# Side-chain swaps in an antibody against an EthD domain

The target is a bacterial EthD domain-containing protein, possibly just one domain of it. Its binding site is a largely nonpolar patch where a helical stretch meets neighbouring strands. The binder is an antibody Fv with a heavy chain (HC) and a light chain (LC).

Target: MTVYRLTVLYGHPKDPKAFDEYYETVHLPLARKMEGFTGWTIGKCEPLVAGDVPPYYMVVGLYAETRERIEEILATPAGQAAVADVPNFATGGAWFTYHEEKVEVPLTLG

Starting design: VH: EVQLQESGAELMKPGASVKISCKATGYDFEFFFTEWIKQRPGHSLEWIGEILAILGLRYYNEKVKGKVTFTADASSNTAYMQLSSLTSEDSAVYYCARLQGGTFYWGQGTTLTVSS VL: DIELTQSPATLSVTPGDSVSLSCRASQSVGNYLHWYQQKSHESPRLLIKYANQLESGIPSRFSGSGSGTDFTLSINSVETEDFGVYFCQQNDALPLTFGGGTKLDIK

A model of the two together, with the target as the first chain:
């Protein structure tokens, strides 16, 4: 079983408190207007050892059945607005990559 | 200040290819769709397609299938449109535009004349 | 494709007249309908966004109304600088499409 994912990696921002506040109160409301993803995950990166700095600040996953479906969603007015907003908060940079994922063990949510 | 500056007028022979540039200033163009629009004399505007460089997204109008290729150079903040196998029907003004908030903010246009 | 049909094709008026230009979509576009003005040998200029929101710097004699499939651009007391071609554009769905335009001519 496979799924398709767009991964967004955010680098460490100049002001993490400002990043978090903007992302939650401004960016996410814009981005949530996008419809059609089969999954959407957001995770703050944690260090392997307490006190260390992980390579990235935050990771986002956007899932659909195909790359073409993800691209269709991003081409909508909501998708355009979401991508255009990234420079307003991603002061540590943002990286994007597409990949197909083989599901070895299904995610179980409790 | 947001500006789009297109390459200058082109006079081309049938069968050739041409690459029109669209240089953006005042914003990080790769996070915005760049639109390409054709206008032949006496005709309305025709949407050619769009590119979103940061995500590698290129969408072409079916009517231009095989005619047009979009590329971009992030280091120079420039988008490109290549037209191949030129004919007289490709003679037109070509606009690039920034898509923001669902609307277009236009470059000055590039006039392409294809004649023998 | 969403077809945008503009009427009339040409409208001849005297400065000072008030006019209305029509744009009809072949299916609902909600409020994702925008109006542009194009003068001879110039690139288009945005007038109205999202059916009824006046773009900054555009004179208040321009206004927009409508939603869904039927849209109107109104110009109260046309001035000599307003002559040119007006067209609508939708971005509800790909491919993005434009209307055929309405030419506003001096009578």
């Amino acid at each position: 079983m496979t799924v398709y994912r767009l991964t967004v990696l955010y680098g460490h921002p100049k002001d993490p408190k400002a990043f978090d506040e903007y992302y939650e109160t401004v960016h996410l409301p814009l981005a949530r207007k996008m419809e059609g993803f089969t999954g959407w995950t957001i995770g703050k990166c944690e260090p392997l050892v307490a006190g260390d700095v992980p390579p990235y600040y935050m990771v986002v996953g956007l899932y659909a059945e195909t790359r073409e479906r993800i691209e269709e969603i991003l081409a909508t007015p909501a998708g355009q607005a979401a991508v255009a907003d990234v420079p307003n908060f991603a002061t540590g940079g943002a990286w994007f990559t597409y990949h197909e994922e083989k599901v070895e063990v299904p995610l179980t949510l409790g | 200040e947001v500006q789009l500056q297109e390459s200058g007028a082109e006079l081309m022979k049938p069968g050739a290819s041409v690459k029109i540039s669209c240089k953006a200033t005042g914003y990080d163009f790769e996070f915005f769709f760049t639109e390409w629009i054709k206008q032949r004399p006496g005709h309305s505007l025709e949407w050619i397609g769009e590119i979103l460089a940061i995500l590698g997204l290129r969408y072409y109008n079916e009517k231009v299938k095989g005619k047009v290729t979009f590329t971009a150079d992030a280091s120079s903040n420039t988008a490109y449109m290549q037209l191949s196998s030129l004919t007289s029907e490709d003679s037109a003004v070509y606009y690039c535009a920034r898509l923001q908030g669902g609307t277009f903010y236009w470059g000055q246009g590039t006039t392409l004349t294809v004649s023998s | 494709d969403i077809e945008l049909t503009q009427s009339p094709a040409t409208l001849s008026v005297t400065p000072g007249d008030s006019v209305s230009l029509s744009c009809r979509a072949s299916q609902s576009v909600g409020n994702y309908l925008h109006w542009y003005q194009q003068k001879s040998h110039e690139s288009p200029r945005l007038l109205i966004k999202y059916a009824n929101q006046l773009e900054s710097g555009i004179p208040s004699r321009f206004s927009g109304s409508g939603s869904g499939t039927d849209f109107t651009l109104s110009i109260n007391s046309v001035e000599t600088e307003d002559f040119g071609v007006y067209f609508c554009q939708q971005n509800d769905a790909l491919p993005l499409t434009f209307g055929g335009g309405t030419k506003l001519d001096i009578k």

Every structure and outcome here comes from computation, with no assay behind it. Residues are numbered sequentially along each chain, not by an antibody scheme. Each trial is compared with the parent sequence, the best design up to that point.

## Trial 1: HC Phe31Lys + LC Asn91His

Q: HC Phe31, in CDR-H1, rests against target Val86, Pro87 and Phe96, while LC Asn91, in CDR-L3, grazes target Pro77. Is Phe31Lys + Asn91His deleterious to binding?

A: Yes, it is predicted to be. The variant cannot be placed reliably. A charged lysine probably suits this nonpolar patch poorly, though either swap could be responsible.

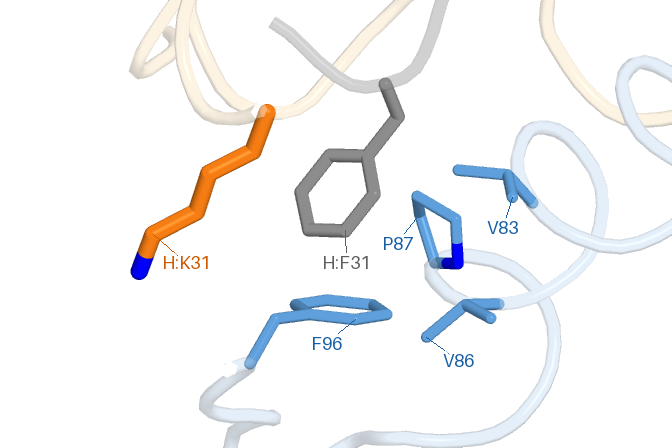
HC Phe31Lys near target Val86, Pro87 and Phe96, with the old side chain gray, the new one orange and the target's residues blue. Here and below, any dashes link polar atoms that lie close in one sampled model; some don't hold up in repeat predictions, and the text doesn't count them.

## Trial 2: HC Leu99Ala

Q: HC Leu99, in CDR-H3, leans on target Gln80. Would Leu99Ala make a stronger or weaker binder?

A: Weaker, by prediction. Alanine shortens the side chain considerably, but the variant's position is uncertain and the contacts do not explain the result.

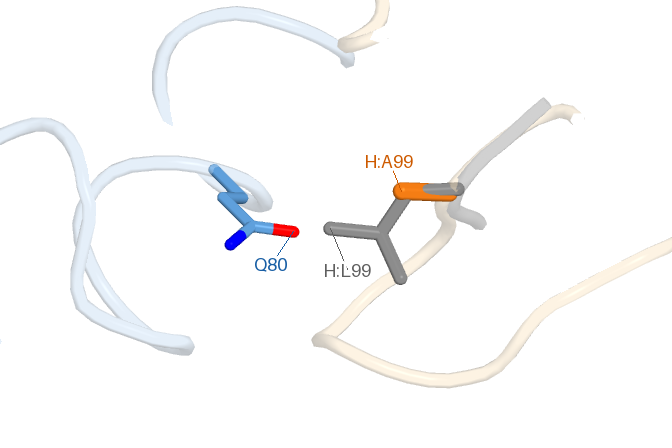
HC Leu99Ala beside target Gln80.

## Trial 3: HC Phe33Trp + Leu52Ala

Q: HC Phe33, in CDR-H1, covers target Leu74, Ala75 and Gln80, and HC Leu52, in CDR-H2, meets target Val83. With Phe33Trp + Leu52Ala, would binding suffer?

A: Yes, predicted binding suffers, and no dependable complex emerges. Tryptophan may crowd the helix, or alanine may leave a gap at target Val83.

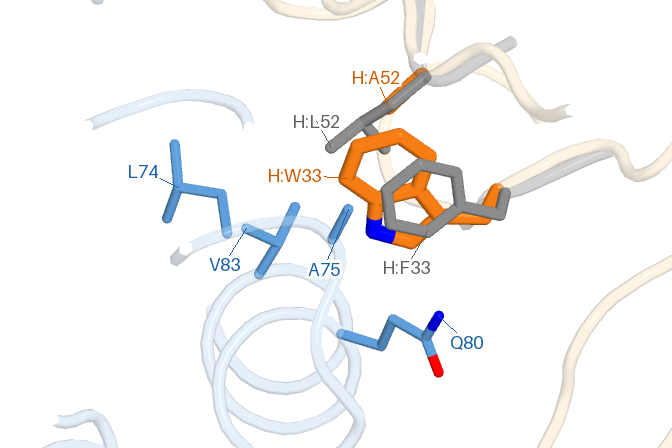
HC Phe33Trp + Leu52Ala with target Leu74, Ala75, Gln80 and Val83.

## Trial 4: HC Leu55Phe

Q: HC Leu55, in CDR-H2, sits among target Leu6, Val83 and Phe96, bridging strands and helix. Is Leu55Phe deleterious?

A: Yes, computed binding worsens and the fit becomes uncertain. Both residues are hydrophobic, so shape is the likely issue: a rigid ring may not fit where branched leucine does.

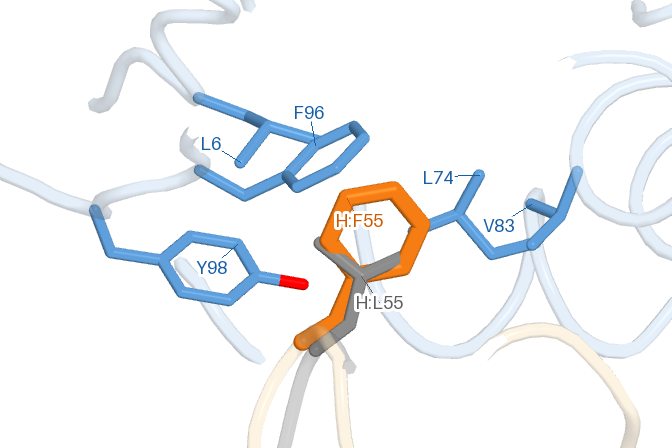
HC Leu55Phe among target Leu6, Val83 and Phe96.

## Trial 5: HC Leu52Tyr + Leu55Lys

Q: Both HC leucines touch target Val83, and HC Leu55 also reaches target Leu6 and Phe96. Would Leu52Tyr + Leu55Lys bind more strongly or more weakly?

A: More weakly, in the prediction, with no settled binding arrangement. Burying lysine's charge would be costly and tyrosine adds bulk, but their effects cannot be separated.

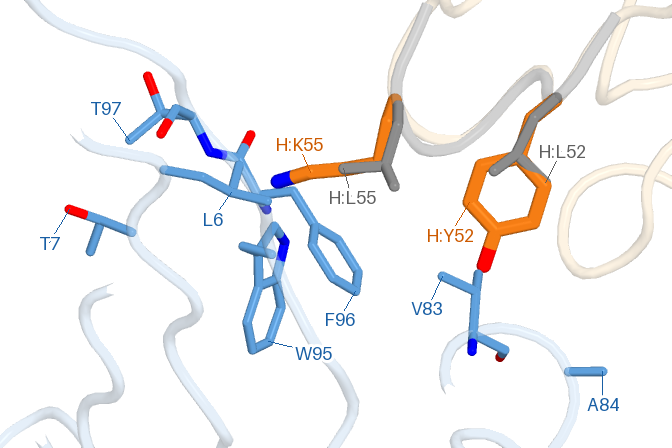
HC Leu52Tyr + Leu55Lys, laid onto the earlier design's pose, near target Leu6, Val83 and Phe96.

## Trial 6: HC Phe33Leu

Q: HC Phe33 lies across target Leu74, Ala75 and Gln80. Would binding suffer with Phe33Leu?

A: Yes, it is expected to, and the antibody's placement becomes doubtful. Leucine stays nonpolar but may not reproduce the ring's broad, flat contact with the helix.

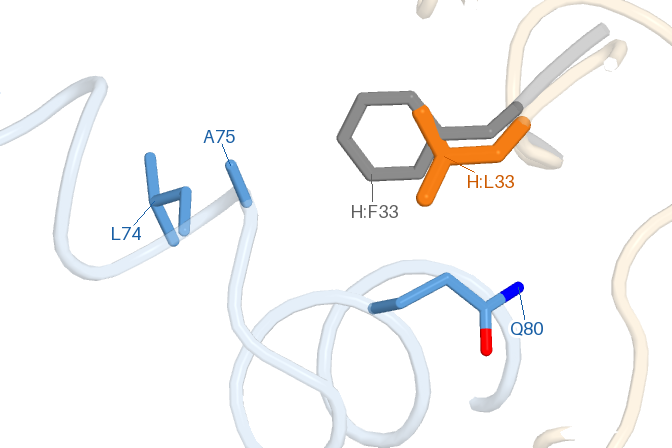
HC Phe33Leu facing target Leu74, Ala75 and Gln80.

## Trial 7: HC Leu57Tyr

Q: HC Leu57, in CDR-H2, rests on target Glu71. Is Leu57Tyr deleterious?

A: No, it is predicted to be about neutral, and the parent sequence stays. Tyrosine keeps the contact, although HC Leu55 loses touch with target Val83. There seems to be room for a ring here, but no benefit.

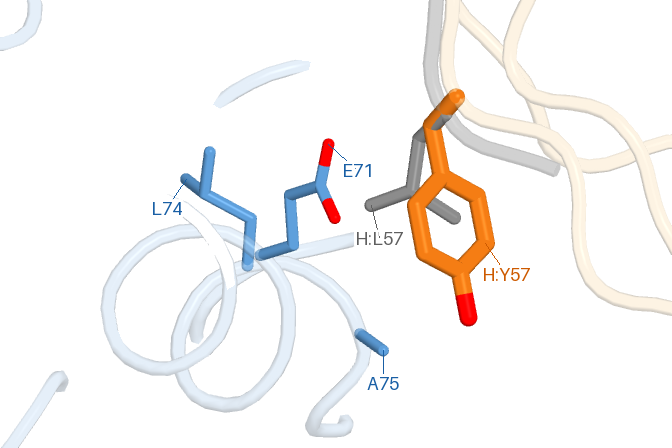
HC Leu57Tyr near target Glu71, Leu74 and Ala75.

## Trial 8: HC Leu55Tyr

Q: HC Leu55 nestles against target Leu6, Val83 and Phe96. Would you call Leu55Tyr a stronger or weaker binder?

A: A weaker one, as modelled, and its orientation is unresolved. Like phenylalanine, tyrosine probably fits this hollow badly, and it adds a hydroxyl that needs a partner.

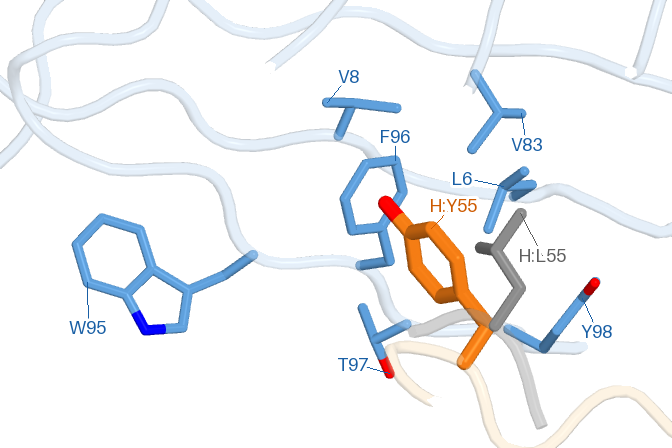
HC Leu55Tyr, laid onto the earlier design's pose, near target Leu6, Val83, Phe96 and Tyr98.

## Trial 9: HC Phe31Leu + Leu57Thr + Gly101Asn

Q: HC Phe31 touches target Val86, Pro87 and Phe96, HC Leu57 touches target Glu71, and HC Gly101, in CDR-H3, has no lasting contact. Would Phe31Leu + Leu57Thr + Gly101Asn hurt binding?

A: Yes, predicted binding falls, leaving no trustworthy structure. The first two swaps reduce nonpolar surface, a plausible cause, but none of the three is isolated.

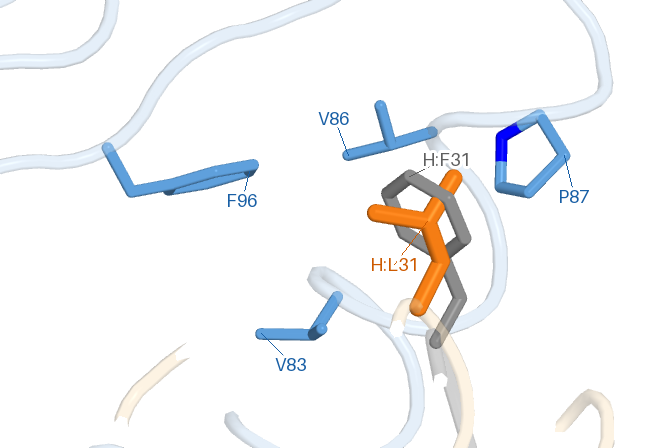
HC Phe31Leu near target Val83, Val86, Pro87 and Phe96.

## Trial 10: HC Phe31Leu + Leu99Val + Gly101Ala

Q: HC Phe31 occupies the same patch, HC Leu99 meets target Gln80, and HC Gly101 has no regular partner. Is Phe31Leu + Leu99Val + Gly101Ala deleterious?

A: Yes, in the prediction, and the complex is again poorly defined. Phe31Leu is shared with the previous trial, making it a suspect without settling the matter.

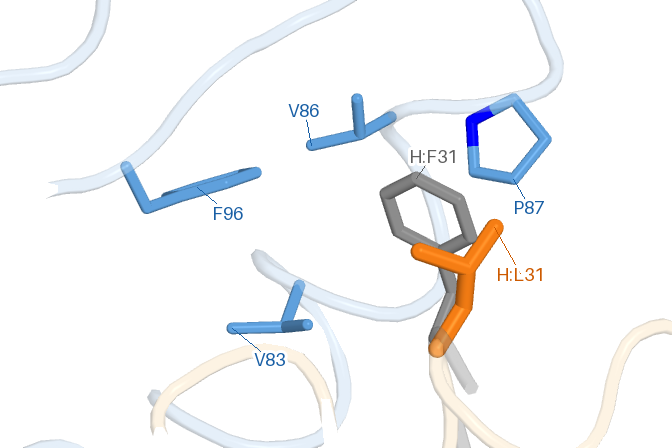
HC Phe31Leu with target Val83, Val86, Pro87 and Phe96.

## Trial 11: HC Leu99Gly + LC Ala93Glu

Q: HC Leu99 lies against target Gln80, while LC Ala93, in CDR-L3, has no consistent target contact. Would Leu99Gly + Ala93Glu be stronger or weaker?

A: Stronger, by prediction, and this becomes the parent sequence. Neither new residue holds a contact. Elsewhere, HC Asp28 gains target Pro87, and HC Leu55 trades target Val83 for Leu74. The antibody may be settling differently, but neither swap can be credited alone.

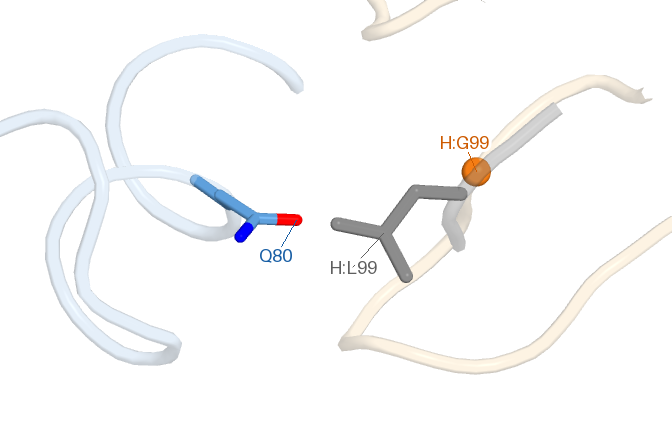
HC Leu99Gly beside target Gln80.

## Trial 12: HC Phe31Leu

Q: HC Phe31 now touches target Val83 as well as Val86, Pro87 and Phe96. Would binding suffer with Phe31Leu alone?

A: Yes, predicted binding drops sharply, and no reliable fit is found. Hydrophobicity alone seems insufficient here: the larger aromatic ring probably spans helix and strand as leucine cannot.

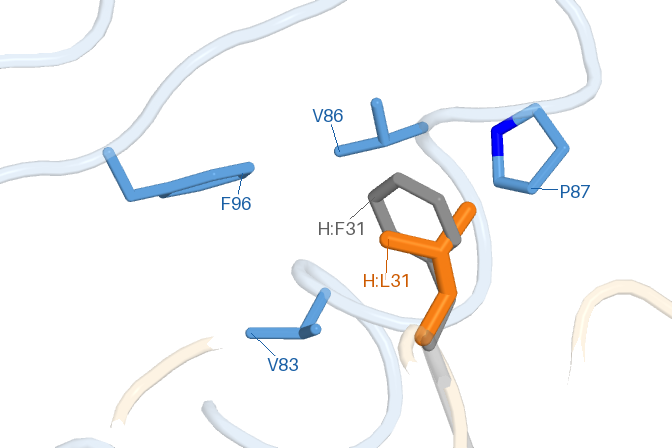
HC Phe31Leu among target Val83, Val86, Pro87 and Phe96.

## Trial 13: HC Phe33Tyr

Q: HC Phe33 now rests on target Ala75 and Gln80. Is Phe33Tyr deleterious?

A: Yes, computed binding weakens and the placement is unclear. Tyrosine adds only a hydroxyl, which may lack room or a hydrogen-bond partner. Together with the leucine result, this suggests a close fit around phenylalanine.

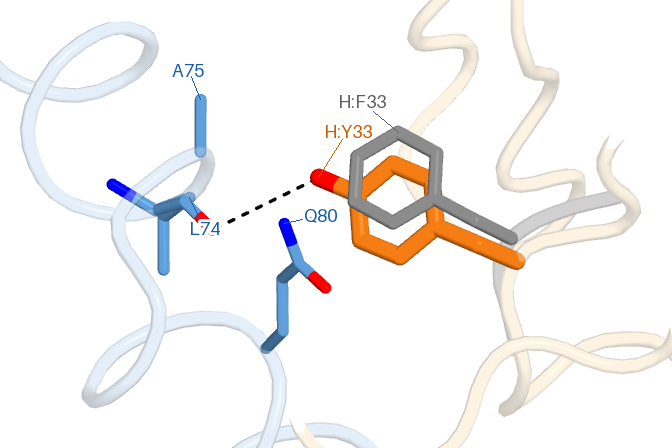
HC Phe33Tyr facing target Leu74, Ala75 and Gln80.

## Trial 14: HC Leu57Ile + Gly101Ala + Thr103Val

Q: HC Leu57 touches target Glu71, while HC Gly101 and Thr103, both in CDR-H3, have no persistent contacts. Would Leu57Ile + Gly101Ala + Thr103Val be stronger or weaker?

A: Much stronger, as predicted, and all three carry forward. HC Ile57 reaches target Leu74 as well as Glu71, and HC Ala101 makes a backbone hydrogen bond to target Gln80. HC Val103 has no steady partner. HC Leu55 regains target Val83 and adds a backbone hydrogen bond to target Tyr98. Better packing and a less flexible CDR-H3 may both help, though the credit cannot be divided.

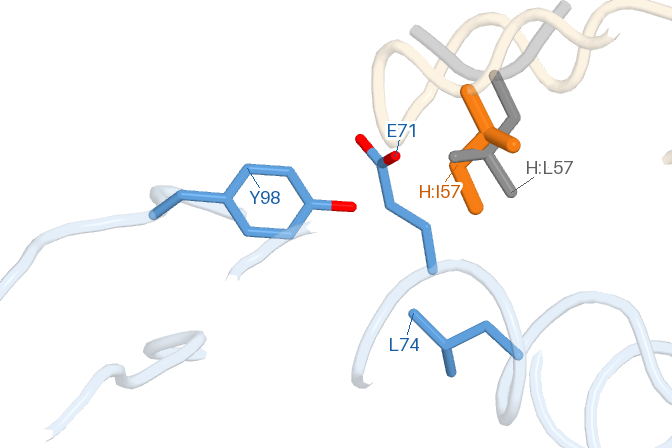
HC Leu57Ile near target Glu71, Leu74 and Tyr98.

## Trial 15: HC Asp28Pro

Q: HC Asp28, in CDR-H1, sits against target Pro87. Would binding suffer with Asp28Pro?

A: No, predicted binding improves, and the swap joins the parent sequence. Proline keeps the same contact. It probably offers the target's ring a better nonpolar partner than charged aspartate, and may stiffen the loop.

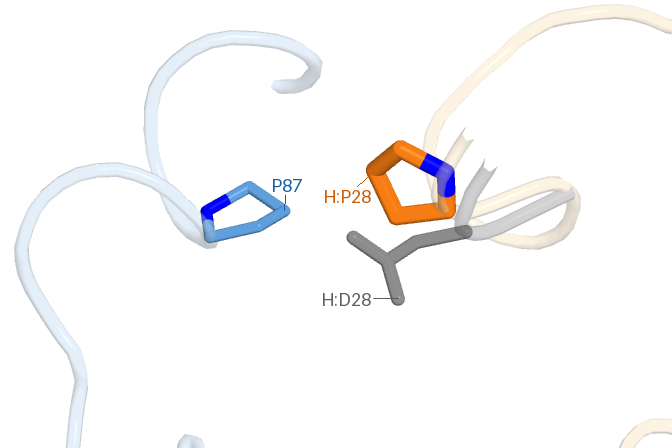
HC Asp28Pro against target Pro87.

## Trial 16: HC Gly99Ala

Q: HC Gly99 now just brushes target Gln80. Is Gly99Ala deleterious?

A: No, it is predicted to be advantageous and is kept. Alanine also only brushes target Gln80, and HC Leu55 loses target Leu74, so contacts do not explain the gain. Alanine here fared worse than leucine in trial 2, but both the comparison and the surrounding sequence have changed.

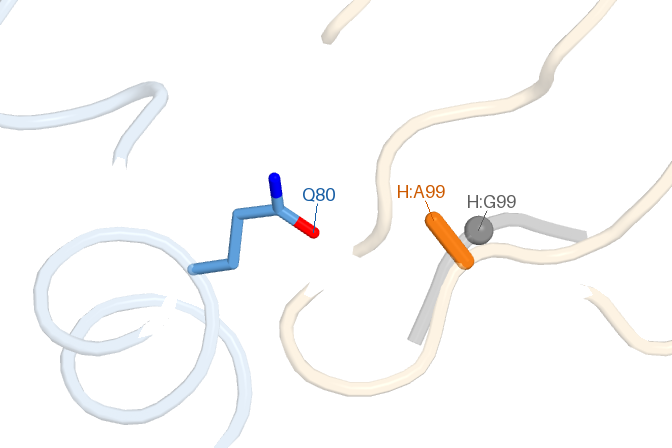
HC Gly99Ala beside target Gln80.

## Trial 17: HC Phe32Tyr

Q: HC Phe32, in CDR-H1, rests on target Ala84. Would Phe32Tyr be stronger or weaker?

A: Neither. Predicted binding is comparable, so the parent sequence stays. Tyrosine keeps the contact, and its hydroxyl may simply face solvent.

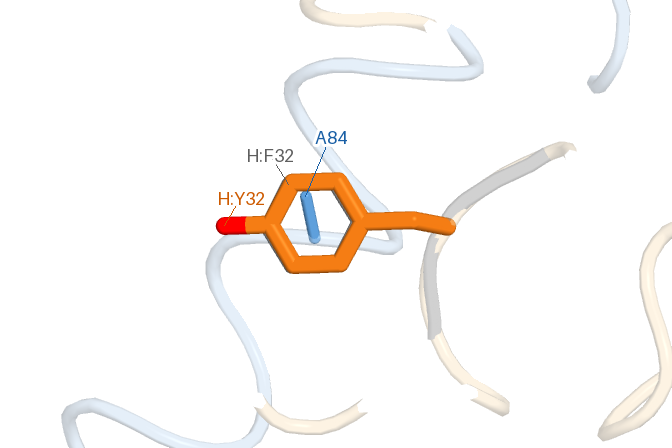
HC Phe32Tyr against target Ala84.

## The resulting design

The best design comes from trial 16 and carries HC Asp28Pro + Leu57Ile + Leu99Ala + Gly101Ala + Thr103Val + LC Ala93Glu. It is predicted to bind far better than the start, with a confidently modelled interface.

Final design: VH: EVQLQESGAELMKPGASVKISCKATGYPFEFFFTEWIKQRPGHSLEWIGEILAILGIRYYNEKVKGKVTFTADASSNTAYMQLSSLTSEDSAVYYCARAQAGVFYWGQGTTLTVSS VL: DIELTQSPATLSVTPGDSVSLSCRASQSVGNYLHWYQQKSHESPRLLIKYANQLESGIPSRFSGSGSGTDFTLSINSVETEDFGVYFCQQNDELPLTFGGGTKLDIK

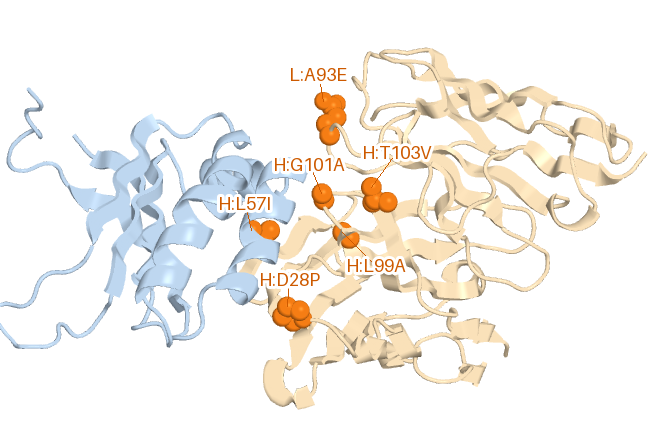
The whole final complex, with the target pale blue, the binder pale orange and side chains that differ from the start as orange spheres.

## What this target wants from a binder

The predictions favor a closely fitted nonpolar surface, supplied mostly by the heavy chain. They prefer phenylalanine at HC 31, against target Val86, Pro87 and Phe96, and at HC 33, against target Ala75 and Gln80. Leucine is favored at HC 55, among target Leu6, Val83, Phe96 and Tyr98, with its backbone bonding to the last. HC Leu52 and Ile54 support it by covering target Val83 and Phe96.

Around this core, the predictions favor proline at HC 28 and accept phenylalanine or tyrosine at HC 32. HC Ile57, which meets target Glu71 and Leu74, belongs to the favored combination, as does a CDR-H3 with small side chains. There, alanine beats glycine at HC 99, HC Ala101 touches target Ala81, and the hydrogen bond to target Gln80 now comes from the backbone of HC Gly102. Two positions left untested complete the interface: HC Tyr59 bonds to the backbone of target Glu71 and Glu72, and LC Tyr32 rests on target Pro77.

The predictions argue against leucine at HC 31, leucine or tyrosine at HC 33, and aromatic rings at HC 55. Lysine at HC 31 or 55 also looks unfavorable, although it appears only alongside other swaps.